# A Nanobody Interface with an Actinomycete Zn-Ribbon Protein

The starting design was a nanobody that sat against the strands and adjoining loops of its target, a Zn-ribbon-containing nucleic-acid-binding protein from Actinomycetes. All structures were computed, and each outcome came from comparing predicted interfaces rather than from measurement.

Target sequence: MTYQGLLPDTHNVLTAPFWAATHERRLTAQRCSSCSVFRWPPSELCPECVSTAATWTQLAGTAEVWSYAVYHRSMHPAFTAVPYTVALLELPEGIRMYGAVVTSTGDADADGEVKIGDQVRAAFERTEDDVVLVRWIPSEEESALAAVQLEEQP

Starting nanobody: QVQLQESGGGLVQAGGSLRVSCAASGRTLGDYAVAWFRQAPGKEREFLAAMLGSRPYKYGDSVRGRFTISRDYAKNSVDLQLDGLRPEDTAVYYCAANSEGYLSRPAKWYDYWGQGTQVTVSS

Structure prediction before any mutation:
Amino acid sequence: MTYQGLLPDTHNVLTAPFWAATHERRLTAQRCSSCSVFRWPPSELCPECVSTAATWTQLAGTAEVWSYAVYHRSMHPAFTAVPYTVALLELPEGIRMYGAVVTSTGDADADGEVKIGDQVRAAFERTEDDVVLVRWIPSEEESALAAVQLEEQP
Amino acid sequence: QVQLQESGGGLVQAGGSLRVSCAASGRTLGDYAVAWFRQAPGKEREFLAAMLGSRPYKYGDSVRGRFTISRDYAKNSVDLQLDGLRPEDTAVYYCAANSEGYLSRPAKWYDYWGQGTQVTVSS
């Protein structure tokens, strides 16, 4: 039952705060303390003003699919099942990041699951090794909790 | 606190189908990550499928394409349709829930479990 894909190095100094935050179900990125610009991936220097001061700041956890690819062969050791979808995601904070998008059944019909412009939201997957990974899900799936709340509670 | 009860197990011939159901009482399942596992004698529990809200999240490799997880809001249940059954699918089938809201495949991260329902597939 061990996760067989590559796991991130959660002890890398640049990224450790990101992984600590996922354990609290928070998606974070560096925000420059000097010019307030968010950046991704993490880096020692702000790309806008070259300041070394940044604070890991919680993101909204939402994104729009900018582009995606469906892989019918594993092209990376972290993906042991096919097909899988990796998207380049545009976040409202002005950054882009790659992320795995959850498809419904594991069947090859990924064209019906992900389209450019789709709205997605971060979810958190706890692995055997207690690393918490970010998975992106269609935003419409979150309304199941809201639908439950519309029912009267005894 | 949620209580889980599986039903729908039984004896079926190879190639046949069954539907197992995980009914919840005490609370609705909307706040929980809900999964199905199975355990054959002498083996560890095997992850089969999980719900993410109203959609399937993940299927185990051995059952992908044959099993379908779904949610029935009226019954407050999560069901697993078992198609194309093989003798190797013989096991006790368990449903489980994770109250912390993580998605998870390892059984150790699920804190509520049903008692199980036996599925036996004859050749």

Residues are numbered sequentially along each chain, not by an antibody scheme. In the binder's CDR3, Leu103 formed backbone hydrogen bonds with target Phe124 and Arg126, while Glu100, Tyr102 and Trp109 gathered around that arginine. In CDR2, Tyr57 rested against target Val102 and Glu125, and Arg55 formed salt bridges with target Glu113 and Glu141. Each variant was built on the best design so far, called the template.

## CDR3 around target Arg126

Changing asparagine 98 to aspartate left the ranking about the same. The asparagine had no steady partner, whereas the aspartate formed a salt bridge with target Arg126. Contacts lost elsewhere, including one between binder Trp109 and target Asp130, may have offset that gain. The starting design remained the template.

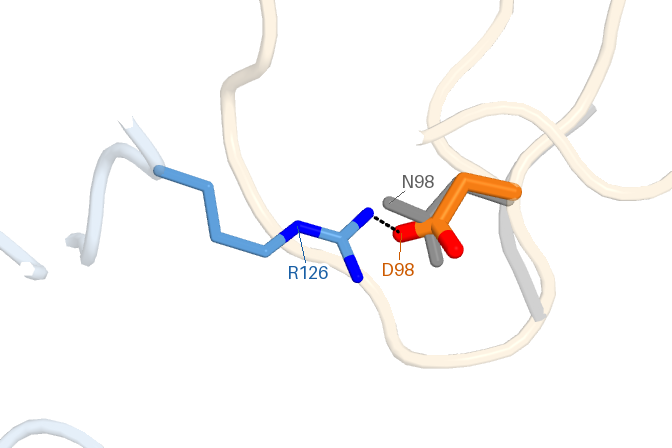
Asparagine 98 to aspartate beside target Arg126, with the old side chain in gray, the new in orange and the target in blue. Here and below, any dashes link polar atoms that lie close in one sampled model; the text follows the consensus of the predictions, so the two can differ.

Serine 104 to arginine was predicted to weaken binding greatly. The serine had hydrogen-bonded to the backbone of target Arg126, and the variant could not be placed reliably. A long, positive side chain may have been hard to accommodate so near that arginine.

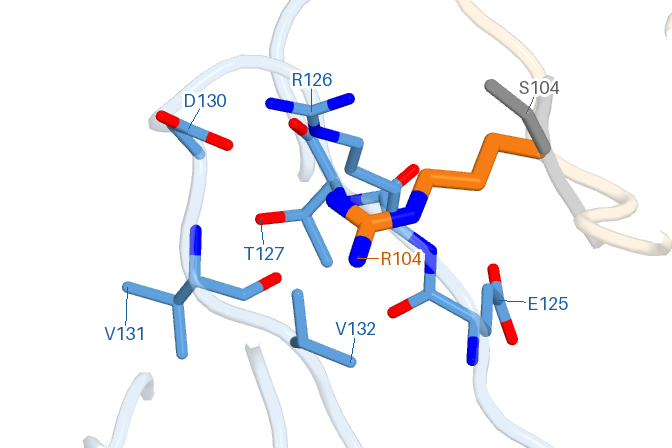
Serine 104 to arginine, overlaid on the template's pose near target Glu125, Arg126 and Thr127.

With serine 104 changed to alanine, predicted binding was essentially unaltered, and the template was kept. The pose shifted, and the alanine only grazed target Glu125 and Arg126. The serine's hydrogen bond thus appeared dispensable, at least while the side chain stayed small.

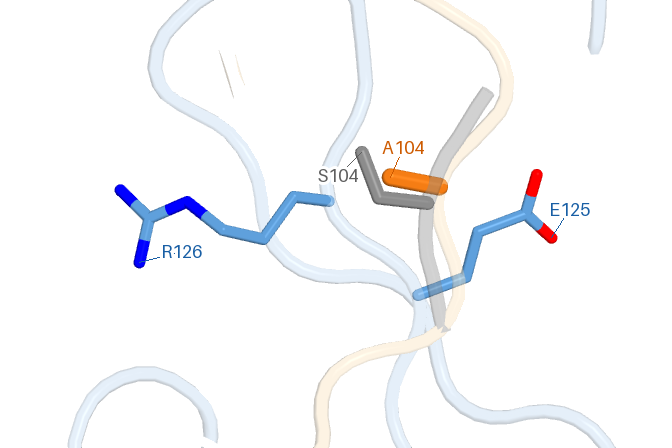
Serine 104 to alanine, with target Glu125 and Arg126.

## The tyrosines of CDR2 and CDR3

A variant combining tyrosine 57 to asparagine with glutamate 100 to histidine ranked far worse. It removed both the ring lying against target Val102 and Glu125 and the carboxylate paired with target Arg126. No dependable pose emerged, and the effects of the two changes could not be separated.

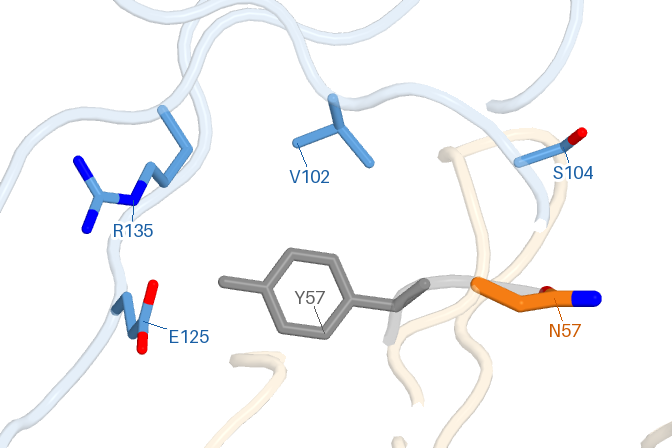
Tyrosine 57 to asparagine, overlaid on the template's pose near target Val102, Glu125 and Arg135.

Tyrosine 102 to arginine was expected to hurt severely. The tyrosine had touched target Arg25, Phe124, Arg126 and Val132 and hydrogen-bonded to the backbone of target His23. The variant's placement was uncertain, but a positive charge between two target arginines was plausibly repelled.

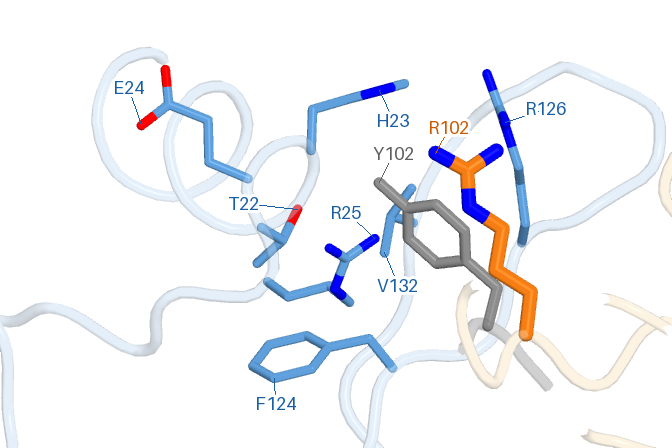
Tyrosine 102 to arginine, overlaid on the template's pose among target His23, Arg25, Phe124 and Arg126.

The change of tyrosine 57 to histidine was predicted to impair binding, and it was not retained. The complex was too uncertain to assign new contacts. The smaller, more polar ring probably could not both cover target Val102 and reproduce the tyrosine's hydrogen bond to target Glu125.

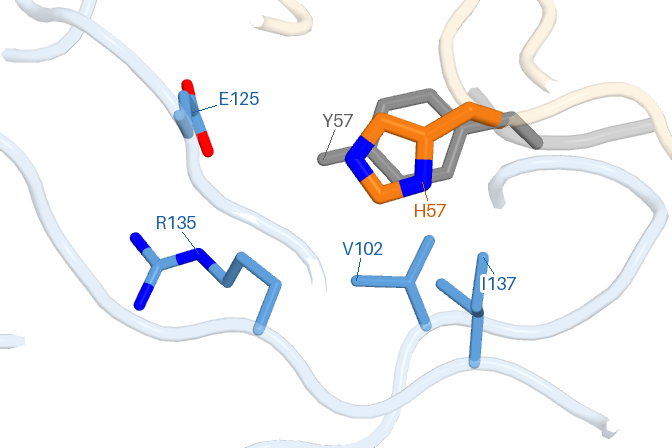
Tyrosine 57 to histidine, with target Val102, Glu125, Arg135 and Ile137.

Tyrosine 102 to threonine, together with arginine 105 to glutamate, ranked better and became the template. The threonine gave up the bond to target His23 but stayed against target Phe124 and Arg126. The pose shifted, and salt bridges appeared from binder Lys58 to target Glu125 and from binder Glu100 to target Arg25. Binder Arg105 had made only marginal contact, and its replacement lay near the like charge of target Glu125, ordinarily a liability. The benefit may have come from the repositioning, although neither change could be credited alone.

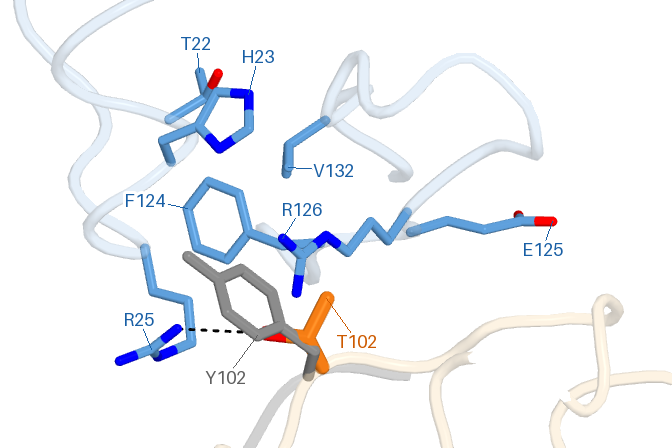
Tyrosine 102 to threonine, with target His23, Arg25, Phe124, Glu125 and Arg126.

## The base of CDR3

Asparagine 98 to aspartate, made this time on the new template, was predicted to strengthen binding and was carried forward. The pose moved, but neither residue touched the target steadily, so the contacts did not explain the gain. Since the same change had earlier been neutral, its effect evidently depended on the surrounding sequence.

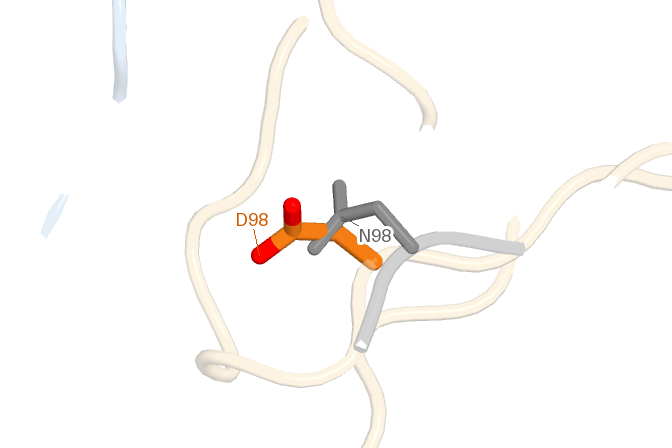
Asparagine 98 to aspartate, with no target residue near enough to be drawn.

## CDR2 near target Pro138, and CDR1

The variant with arginine 55 changed to phenylalanine was expected to be a stronger binder, and it became the template. By this stage the arginine had lost its original salt bridges and touched only target Pro138. The phenylalanine lay across target Val102, Thr103, Ile137 and Pro138, while binder Tyr59 gained contact with target Gly106. This largely nonpolar patch probably suited an aromatic ring better than an unpaired charge.

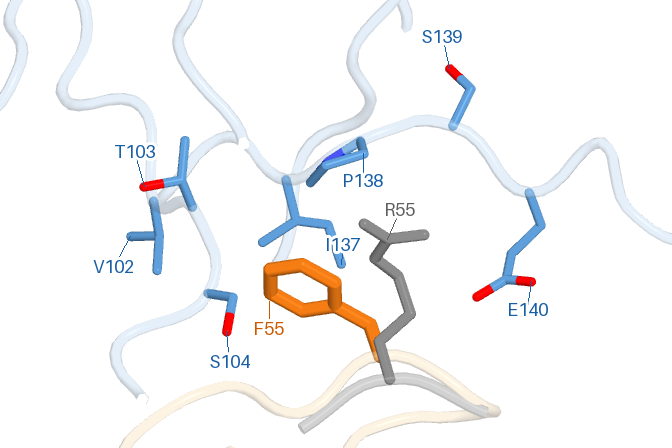
Arginine 55 to phenylalanine, with target Val102, Thr103, Ile137 and Pro138.

Changing phenylalanine 55 to arginine and threonine 102 to tyrosine was predicted to impair binding greatly. The arginine formed a salt bridge with target Glu141 but lacked the ring's contacts with target Val102, Thr103 and Ile137. The tyrosine recovered its original partners, while in the shifted pose binder Tyr57 left target Ile137 and binder Lys108 lost its salt bridge to target Glu128. Reduced nonpolar contact was a likely contributor, though each change's share remained unknown.

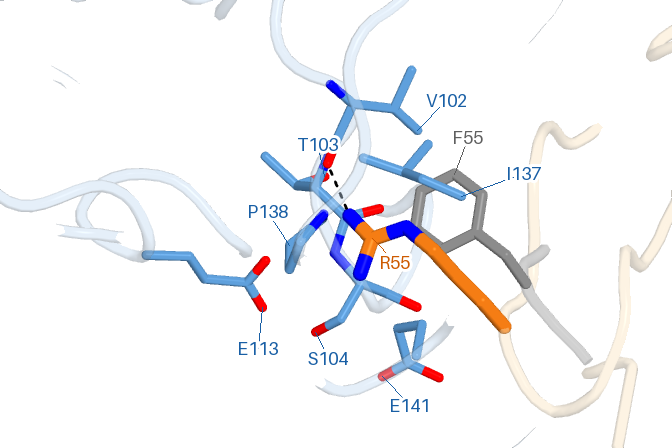
Phenylalanine 55 to arginine, with target Val102, Ile137, Pro138 and Glu141.

In CDR1, glycine 30 to serine made no appreciable difference to the ranking and was not adopted. Neither residue had a lasting contact with the target, consistent with a position outside the interface.

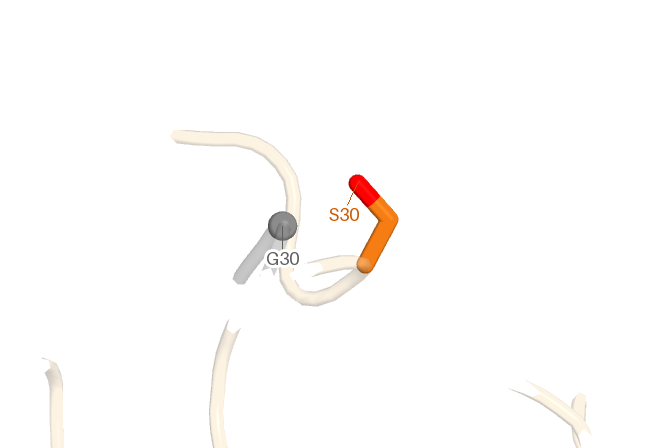
Glycine 30 to serine, with no target residue close enough to show.

## CDR3 along target Phe124 to Asp130

Tryptophan 109 to lysine ranked far below the template. The tryptophan had lain against target Arg126 and Asp130 and hydrogen-bonded to the backbone of target Thr127, and without it the binder had no trustworthy placement. A flat indole can stack against arginine, whereas lysine presumably offered less surface and a repelling charge.

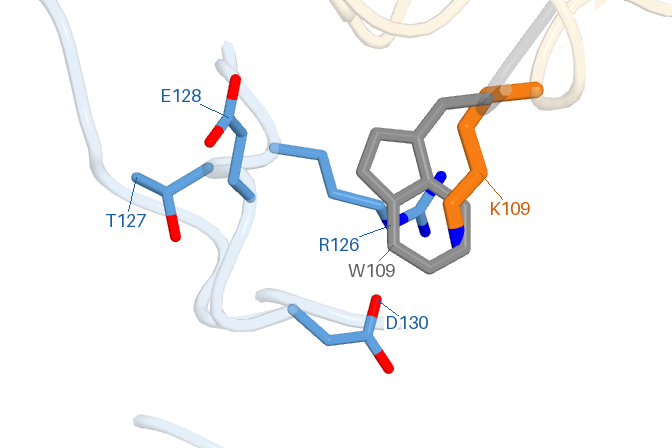
Tryptophan 109 to lysine, with target Arg126, Thr127, Glu128 and Asp130.

Leucine 103 to asparagine was expected to give a much weaker binder. Both residues made the same backbone hydrogen bonds with target Phe124 and Arg126, and contacts were even gained elsewhere, leaving no obvious cause. One possibility was that a nonpolar side chain better supported or shielded the backbone pairing.

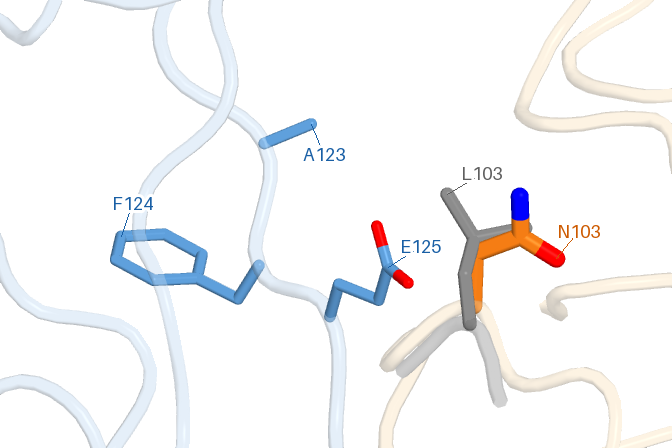
Leucine 103 to asparagine, with target Ala123, Phe124 and Glu125.

Serine 104 to aspartate, paired with lysine 108 to serine, was predicted to weaken binding sharply. The template's serine only brushed target Arg126, but its lysine held target Glu128 through a salt bridge and a hydrogen bond to the backbone. The variant's pose was unresolved. Losing that charge pair, adding an acid near target Glu125, or both could have been responsible.

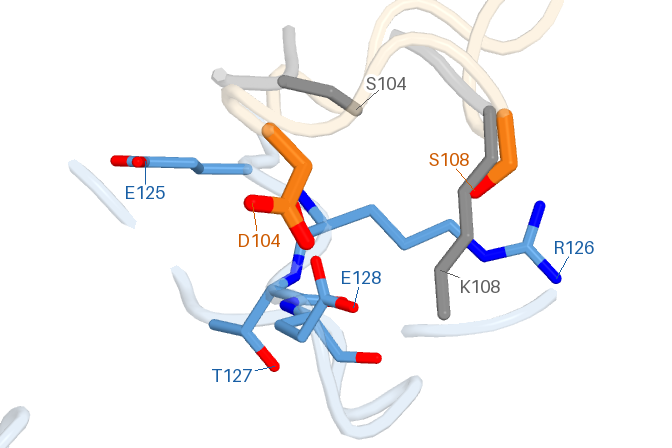
Serine 104 to aspartate and lysine 108 to serine, overlaid on the template's pose beside target Glu125 through Glu128.

## Target Glu125 and the flanking loops

Together, tyrosine 57 to glutamine and threonine 102 to tyrosine ranked far worse. In the template, Tyr57 touched target Val102, Arg135 and Ile137 and hydrogen-bonded to target Glu125, while Thr102 hydrogen-bonded to target Arg25. No reliable pose was obtained. The result agreed with earlier replacements of binder Tyr57, although the second change may also have contributed.

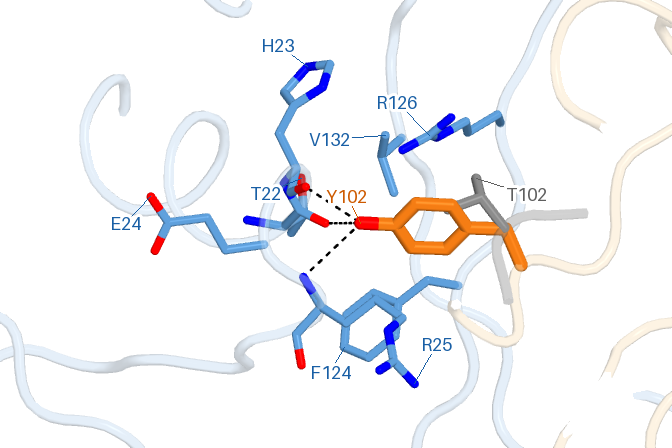
Threonine 102 to tyrosine, with target His23, Arg25, Phe124 and Arg126.

Tyrosine 59 to asparagine was expected neither to help nor to hurt, and the template stood. The ring had rested on target Gly106, whereas the asparagine only skimmed target Thr105 and Gly106. Either this contact mattered little, or a new hydrogen bond from binder Tyr57 to target Arg135 compensated.

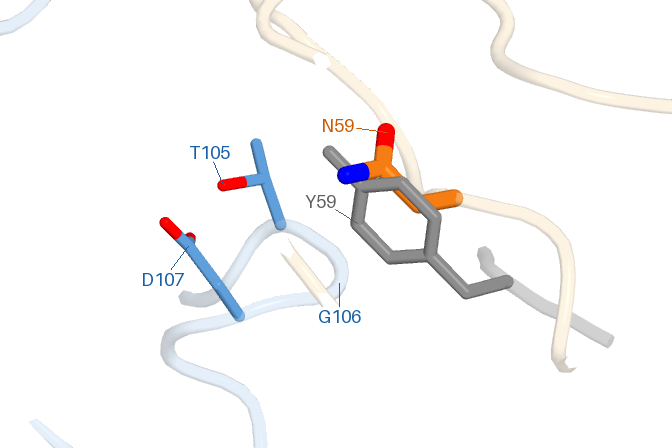
Tyrosine 59 to asparagine, with target Thr105, Gly106 and Asp107.

## CDR3 near target Phe124 and Arg25

Leucine 103 to histidine ranked worse. The backbone bonds to target Phe124 and Arg126 persisted and the histidine added contact with target Glu125, while binder Tyr59 parted from target Gly106. These differences explained little, but as with asparagine, the outcome suggested that a polar side chain was a poor substitute for leucine.

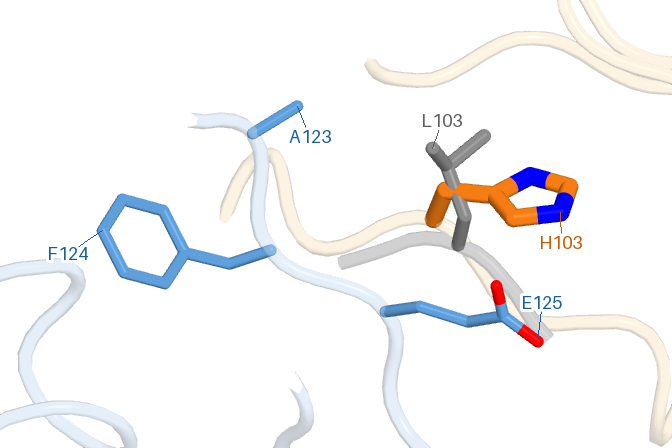
Leucine 103 to histidine, with target Ala123, Phe124 and Glu125.

Glutamate 100 to leucine, combined with threonine 102 to tyrosine, was predicted to impair binding and was not kept. The glutamate had lain against target Arg25; the leucine bonded to it through the backbone but offered no complementary charge. The tyrosine again reached target His23 and Val132, the pose shifted, and binder Tyr57 lost contact with target Arg135 and Ile137. A bulky residue at binder position 102 may have compromised the seating of CDR2, though no variant tested that tyrosine's return alone.

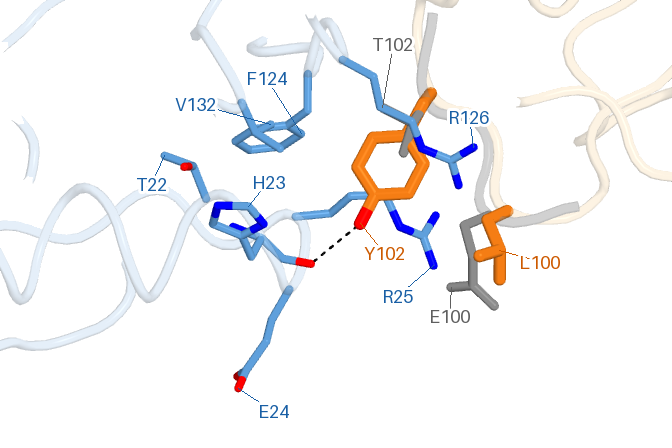
Glutamate 100 to leucine and threonine 102 to tyrosine, with target His23, Arg25, Phe124, Arg126 and Val132.

## The interface as a whole

The best design carried four changes: arginine 55 to phenylalanine, asparagine 98 to aspartate, tyrosine 102 to threonine and arginine 105 to glutamate. It ranked far better than the starting nanobody, and its interface was predicted with confidence.

Final nanobody: QVQLQESGGGLVQAGGSLRVSCAASGRTLGDYAVAWFRQAPGKEREFLAAMLGSFPYKYGDSVRGRFTISRDYAKNSVDLQLDGLRPEDTAVYYCAADSEGTLSEPAKWYDYWGQGTQVTVSS

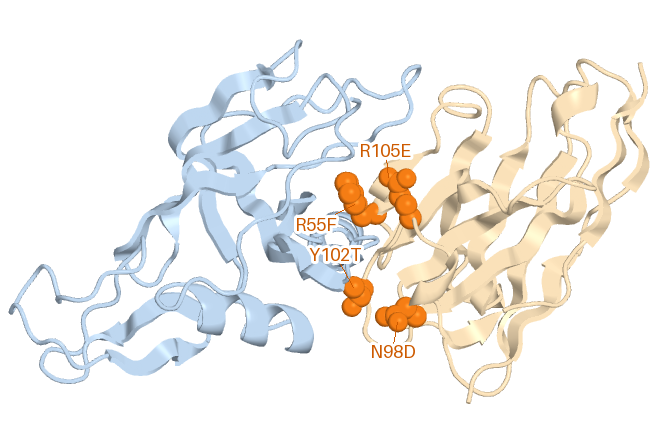
The whole final complex, with the target in pale blue, the binder in pale orange and side chains that differ from the start as orange spheres.

The predictions favored a binder whose CDR3 paired its backbone with target Phe124 and Arg126, with nonpolar leucine at position 103, tryptophan at 109 against target Arg126, and a small, neutral residue at 104. In CDR2, they favored a hydrophobic ring at 55 over target Val102, Ile137 and Pro138, and tyrosine at 57 to bond with target Glu125. Binder Glu100, Thr102, Glu105 and Lys108 were supported only by paired changes, and Asp98 was expected to help only once positions 102 and 105 had changed. Binder positions 30 and 59 tolerated the replacements tried.

The predictions disfavored positive side chains at binder positions 102, 104 and 109, all near target Arg126, as well as polar replacements for binder Leu103 and smaller polar residues in place of binder Tyr57.